# Design review: an antibody Fv against a Methylocystis DsrE family protein

The starting design is an antibody Fv, a VH and a VL domain, set against a largely helical face of a DsrE family protein from Methylocystis.

Target: MDRRGVFRGTLAAAAGWFGVARAVGEERAPMKVVYHLSDFDKADFVLHNMRVHYEHATGPTTLALVVHGPAVRAFHRDGSGVTQERFAGLSKRGVTPYICAVALRGHNMEEKDLTPGFQVVEAGTVRLAELQRDGYLYIRP

Starting design: VH: EVQLVESGGGLIQPGGSLRLSCAASGLTVGLYNMSWVRQAPGKGLEWVSVIYILGKTHYADSVKGRFTISRDNSKNTLYLQMNSLRAEDTAVYYCARLLPADASWGQGTLVTVSS VL: DIQMTQSPSSLSASVGDRVTITCQASQDIFPFLNWYQQKPGKAPKLLIYDASSLQTGVPSRFSGSGSGTDFTFTISSLQPEDIATYYCQQYKNDVYTFGQGTRLEIK

Here is the predicted structure of the unmutated complex.
Amino acid sequence: MDRRGVFRGTLAAAAGWFGVARAVGEERAPMKVVYHLSDFDKADFVLHNMRVHYEHATGPTTLALVVHGPAVRAFHRDGSGVTQERFAGLSKRGVTPYICAVALRGHNMEEKDLTPGFQVVEAGTVRLAELQRDGYLYIRP
Amino acid sequence: EVQLVESGGGLIQPGGSLRLSCAASGLTVGLYNMSWVRQAPGKGLEWVSVIYILGKTHYADSVKGRFTISRDNSKNTLYLQMNSLRAEDTAVYYCARLLPADASWGQGTLVTVSS
Amino acid sequence: DIQMTQSPSSLSASVGDRVTITCQASQDIFPFLNWYQQKPGKAPKLLIYDASSLQTGVPSRFSGSGSGTDFTFTISSLQPEDIATYYCQQYKNDVYTFGQGTRLEIK
């Protein structure tokens, strides 16, 4: 909506009832984005999209990842080494990765079976909703 | 600055064995998938083997069963044990991190397999 | 295994010419394709990653494009220092398959 960043002072207030509506030249607020990964076959594409997002970001950017559904199998520690390396690279950039416990159980997986770095949440869809409520924009590639 | 320095190449007879080493600085070998890539004289690049971050290994069909990739994280060093060498294994062997946007290659070490 | 077919195998062009090299994969690998330059006696150098992203420090005359199975590498205005062999390389799966290479010469 309207930009109400830093104002240079109150001098305009003496001129009447209009507020200090002059937009202050300011940097944009940090962008928060959650990437939703639910399809096994899209794991590497989603991770790639997140890397590209960081490479082209023009300001402060916070990315989160929520993995649920069949996609949890892409992060089995015995799985793809290429996927594991892409994931580790994002973790080093400060991505917060969440994985759904319900989905893990549904695919006969436990936290010990995962590549390291995930925060396990009971329900991935609930975490997606919580993040969006907290101002995360939603992307499902 | 990332540096990868291969060593251990040389001349050997068919059926022999060599162990290649790749000493790394500026990167930690255990944090990346690390590969060996070779190039026969006058030929193209051929990927040989990878060791993944979590320790699983993979090999090209042409070397499977004869070559073993390993690493020693305490020495920050990647290895390739080559057994049952054949004339067609003659090549320059490169140690490489094939990470997109951040690829790193050594200068290579020559292995010649000749009777 | 994913097969990579690179063409042409060799190419001769004049300084200032536009040069185009192609690479075809046996299955959809987009965007997981890199382009490398290799000069005689040297290790390969990454120029383009993820089909179209220019590596840091690489001149803007180099570019990559493509999708699905078909990829193109372009030098918009050939310079003398671009004499090299160029390779495409896929990294979609757990192996890293290279194309056969294209040897580029200056007329």

All structures and binding effects here are predicted, and none is measured. Numbering is sequential along each chain, with no antibody scheme applied.

VH covers the target helix carrying Gly81 and Glu85, hydrogen bonding to both through its Asn33, while its CDR-H2 reaches the neighboring loops. VL lies against target Asp44, His48 and Arg86, and its Asp94 hydrogen bonds to the backbone of target Gly81 and Val82.

## Threonine in place of VH Tyr52, leucine in place of VH Pro100

Applied to the starting design, these substitutions are predicted to favor binding. Thr52 in CDR-H2 keeps the tyrosine's contact with target Gly81, and Leu100 in CDR-H3 rests against target Arg51, which proline only grazed. Packing grows around target Gly81 and Val82, although VL Tyr91 loses its backbone hydrogen bond to target Arg86. Neither substitution can be credited alone, and both enter the working design.

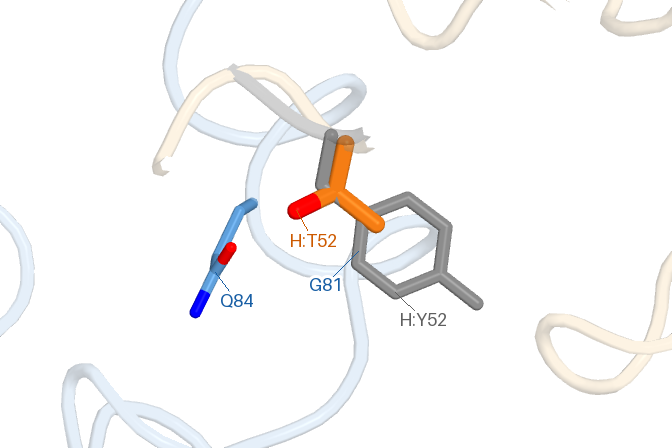
Threonine (orange) in place of VH Tyr52 (gray), with target Gly81 and Gln84 in blue. The close-ups each come from a single predicted structure, whose polar contacts are dashed; the description keeps to bonds found in a majority of the models.

## Proline in place of VH Leu54

This candidate shows sharply reduced predicted binding. Leu54 in CDR-H2 nestles among target Arg77, Gln84, Thr115 and Pro116, whereas the proline variant cannot be placed reliably. Proline probably fills that patch poorly and may distort the loop, so leucine stays.

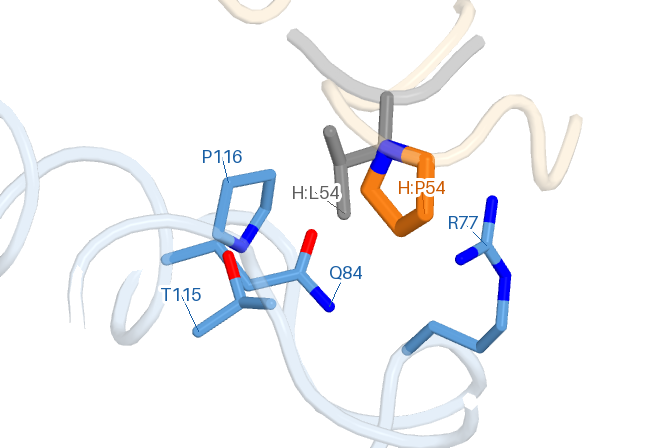
Proline in place of VH Leu54, near target Arg77, Gln84, Thr115 and Pro116.

## Threonine in place of VL Pro31, tryptophan in place of VL Asp50

Under these substitutions, predicted affinity falls steeply. Pro31 in CDR-L1 and Asp50 in CDR-L2 both touch target His48, and Asp50 also hydrogen bonds to it and forms a salt bridge with target Arg51. The candidate has no dependable pose and is dropped. Trading the acid for a bulky ring is one possible cause.

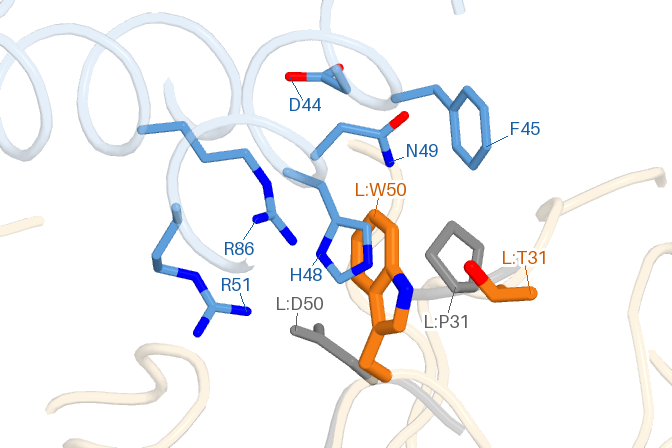
VL Thr31 and Trp50 laid onto the earlier pose, near target His48 and Arg51.

## Arginine in place of VH Tyr32, lysine in place of VH Thr52

With this pair, the Fv is expected to bind far less readily. Tyr32 in CDR-H1 lies against target Glu85, and Thr52 against target Gly81. Where their long, positively charged replacements would sit is uncertain, so contacts cannot explain the loss. Neither is kept.

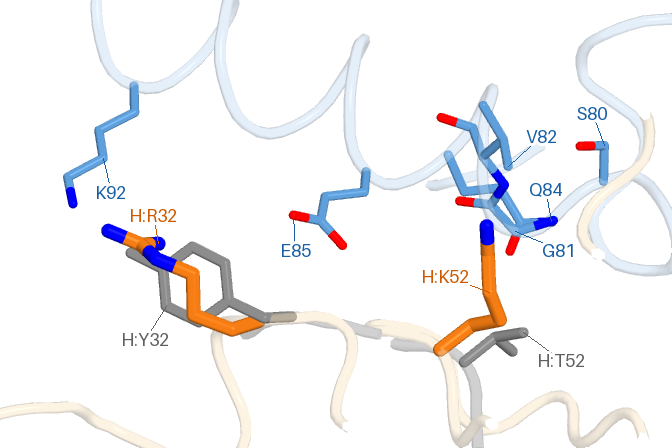
VH Arg32 and Lys52 laid onto the earlier pose, near target Gly81, Glu85 and Lys92.

## Threonine in place of VH Ile53

This change badly hurts predicted binding. Ile53 in CDR-H2 presses against target Gln84, which threonine scarcely reaches, and neighboring VH Leu54 loses contact with target Thr115. The position seems to need a larger nonpolar side chain, and the working design retains isoleucine.

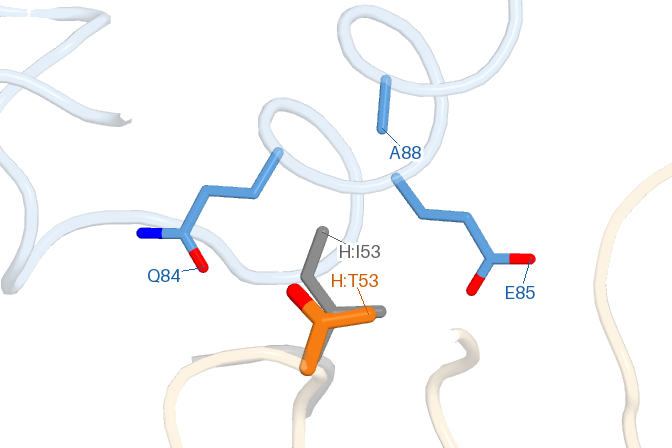
Threonine in place of VH Ile53, beside target Gln84, Glu85 and Ala88.

## Methionine in place of VH Leu100, asparagine in place of VL Asp94

Modeling suggests that this pair greatly loosens binding. In the working design, Leu100 meets target Arg51, and Asp94 in CDR-L3 hydrogen bonds to the backbone of target Gly81 and Val82. Those residues begin a helix, where exposed amides generally suit a negative charge. Losing that charge may matter, but the candidate has no reliable pose and methionine could also be responsible. Both are discarded.

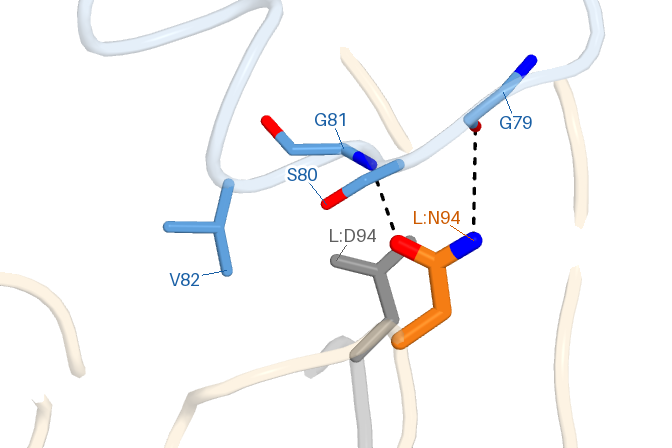
Asparagine in place of VL Asp94, beside target Gly79 through Val82.

## Arginine in place of VH Thr52, methionine in place of VH Leu100

Applied to the working design, these substitutions strongly disfavor predicted binding. Arg52 still touches target Gly81 and adds a hydrogen bond to the target backbone at Gly79, while Met100 preserves contact with target Arg51. Target Glu85 gains packing from VH Ile53 and loses it from VH Asn33. These modest shifts do not explain so large a loss, and the pair is dropped.

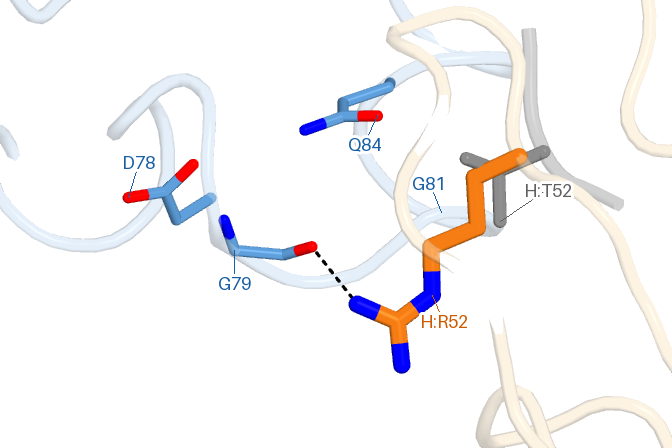
Arginine in place of VH Thr52, near target Asp78, Gly79 and Gly81.

## Aspartate in place of VH Leu31, leucine in place of VH Ile53

This candidate shows improved predicted binding. Leu31 in CDR-H1 had no lasting target contact, whereas Asp31 forms a salt bridge with target Lys92. Leu53, still nonpolar but branched farther out, reaches target Glu85 as well as Gln84. Either gain could contribute, and both substitutions join the working design.

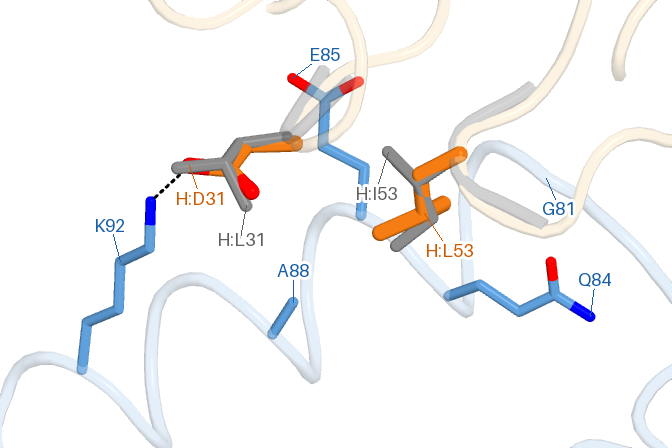
VH Asp31 and Leu53 in place of Leu31 and Ile53, with target Gln84, Glu85 and Lys92.

## Tryptophan in place of VH Asp31, phenylalanine in place of VL Lys92

Under this pair, computed affinity goes down. Trp31 leans on target Lys92 but gives up the salt bridge. In CDR-L3, phenylalanine only brushes target Asp44 and Val82, as lysine did, while VL Phe30 gains contact with target Phe45. The lost charge pair is the likelier cause, and neither substitution is kept.

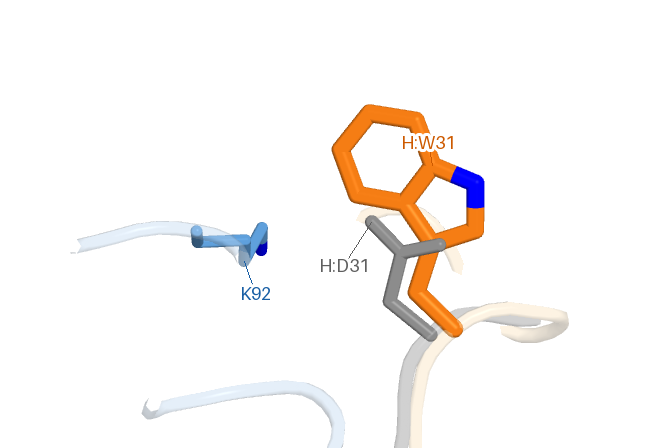
Tryptophan in place of VH Asp31, beside target Lys92.

## Leucine in place of VL Lys92

Carrying this leucine, the Fv is predicted to bind about as before. Both side chains merely skim target Asp44 and Val82, and VL Phe30 again picks up target Phe45 without evident benefit. The position appears peripheral, and lysine stays.

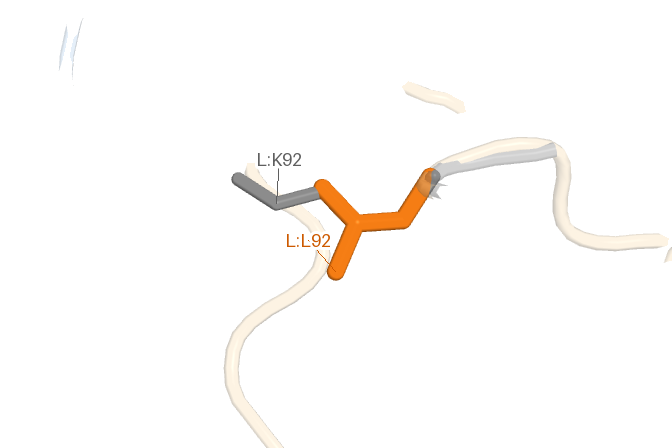
Leucine in place of VL Lys92, with no target residue close enough to draw.

## Asparagine in place of VL Tyr91

This change helps predicted binding. In the current working design, Tyr91 in CDR-L3 hydrogen bonds to target Arg86 through its backbone. Asn91 keeps that bond and adds one from its side chain, and VH Leu99 now touches the same arginine. A compact amide probably suits the guanidinium group better than a large ring does. Asn91 is carried forward.

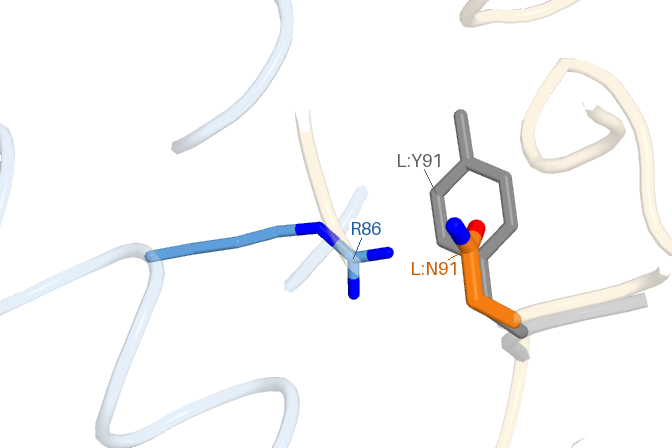
Asparagine in place of VL Tyr91, beside target Arg86.

## Leucine in place of VL Asp50

The modeled complex suggests that this substitution loosens binding. Leucine maintains contact with target His48 but cannot form the salt bridge to target Arg51. Charge therefore seems to matter here, and aspartate remains.

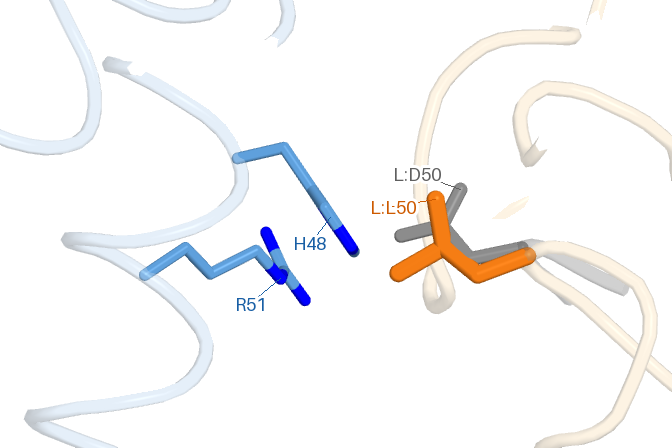
Leucine in place of VL Asp50, with target His48 and Arg51.

## Tyrosine in place of VH Leu99, asparagine in place of VL Pro31

Applied to the working design, this pair is roughly neutral for predicted binding. Tyr99 in CDR-H3 keeps leucine's contacts with target Glu85 and Arg86 but loses Val82, and Asn31 replaces packing against target His48 with a hydrogen bond. VL Asn91 loses its bonds to target Arg86, and VH Asn33 its backbone bond to target Glu85. Gains and losses may cancel, and the pair is not adopted.

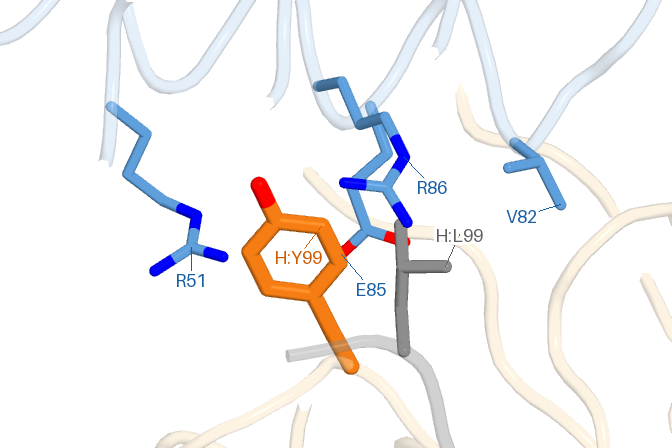
Tyrosine in place of VH Leu99, near target Val82, Glu85 and Arg86.

## Glutamate in place of VH Leu100

This candidate shows essentially unchanged predicted binding. Where leucine rests against target Arg51, glutamate contacts both Arg51 and Arg86 and forms salt bridges with them. The cost of stripping water from the charges may offset that gain. Leucine stays.

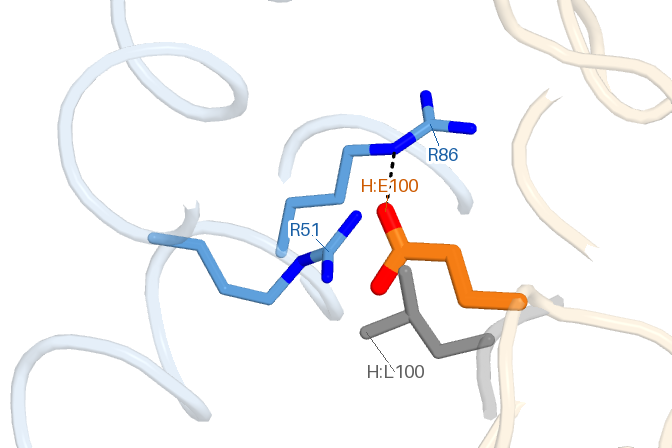
Glutamate in place of VH Leu100, with target Arg51 and Arg86.

## Threonine in place of VH Leu53, leucine in place of VL Phe32

Under these substitutions, expected affinity drops. Thr53 all but loses leucine's contacts with target Gln84 and Glu85. In CDR-L1, Phe32 spans target Asp44, His48 and Arg86, while Leu32 reaches only Asp44. Target Arg86 changes partners, and VH Asn33 loses a hydrogen bond to target Glu85. Threonine alone was already unfavorable, so the ring's share is uncertain. Neither is kept.

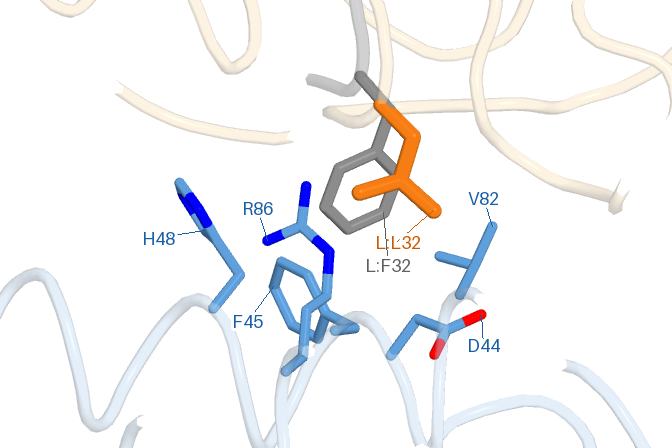
Leucine in place of VL Phe32, near target Asp44, His48 and Arg86.

## Aspartate in place of VH Leu54, serine in place of VL Asn93

With this pair, the Fv is predicted to bind less readily. Asp54 trades leucine's broad packing for a hydrogen bond to target Gln84, and VH Lys56 shifts its bond along the target backbone from Asp78 to Gly79. Ser93 in CDR-L3 only grazes target Val82, as asparagine did, so the lost packing is the more plausible cause. The pair is dropped.

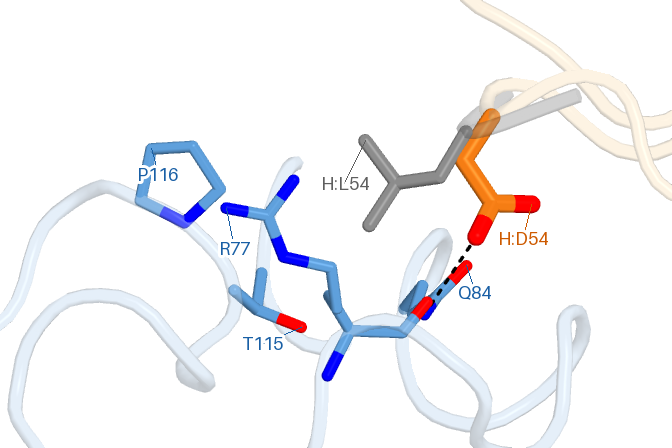
Aspartate in place of VH Leu54, near target Arg77, Gln84, Thr115 and Pro116.

## The final design and what the target wants

The best design carries VH Asp31, Thr52, Leu53 and Leu100 with VL Asn91. It is predicted to bind far better than the starting design, with a confidently modeled interface.

Final design: VH: EVQLVESGGGLIQPGGSLRLSCAASGLTVGDYNMSWVRQAPGKGLEWVSVITLLGKTHYADSVKGRFTISRDNSKNTLYLQMNSLRAEDTAVYYCARLLLADASWGQGTLVTVSS VL: DIQMTQSPSSLSASVGDRVTITCQASQDIFPFLNWYQQKPGKAPKLLIYDASSLQTGVPSRFSGSGSGTDFTFTISSLQPEDIATYYCQQNKNDVYTFGQGTRLEIK

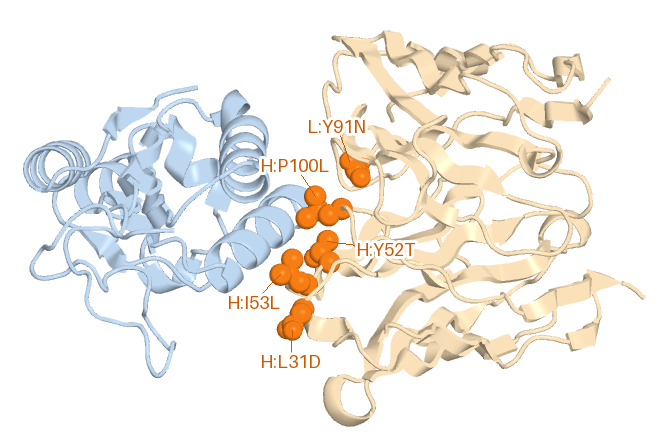
The final complex, with the target pale blue, the binder pale orange and the substituted side chains as orange spheres.

The predictions favor nonpolar bulk at VH 53 and 54, against target Gln84 and its surroundings, and a small hydrogen bond acceptor at VL 91 for target Arg86. They favor an acid at VL 50 for target Arg51 and, on evidence from paired substitutions only, acids at VH 31 for target Lys92 and at VL 94 for the start of the target's Gly81 helix. The favored interface also retains compact VH Thr52, aromatic VL Phe32 and the hydrogen bonds from VH Asn33 to target Gly81 and Glu85.

VH 100 accepts leucine or glutamate, and VL 92 lysine or leucine. The predictions argue against proline at VH 54, small polar residues at VH 53 or 54, and removing the paired acids. Less certainly, they disfavor long basic side chains at VH 52 and methionine at VH 100. An added hydrogen bond or salt bridge does not by itself ensure better predicted binding, particularly when existing packing is given up for it.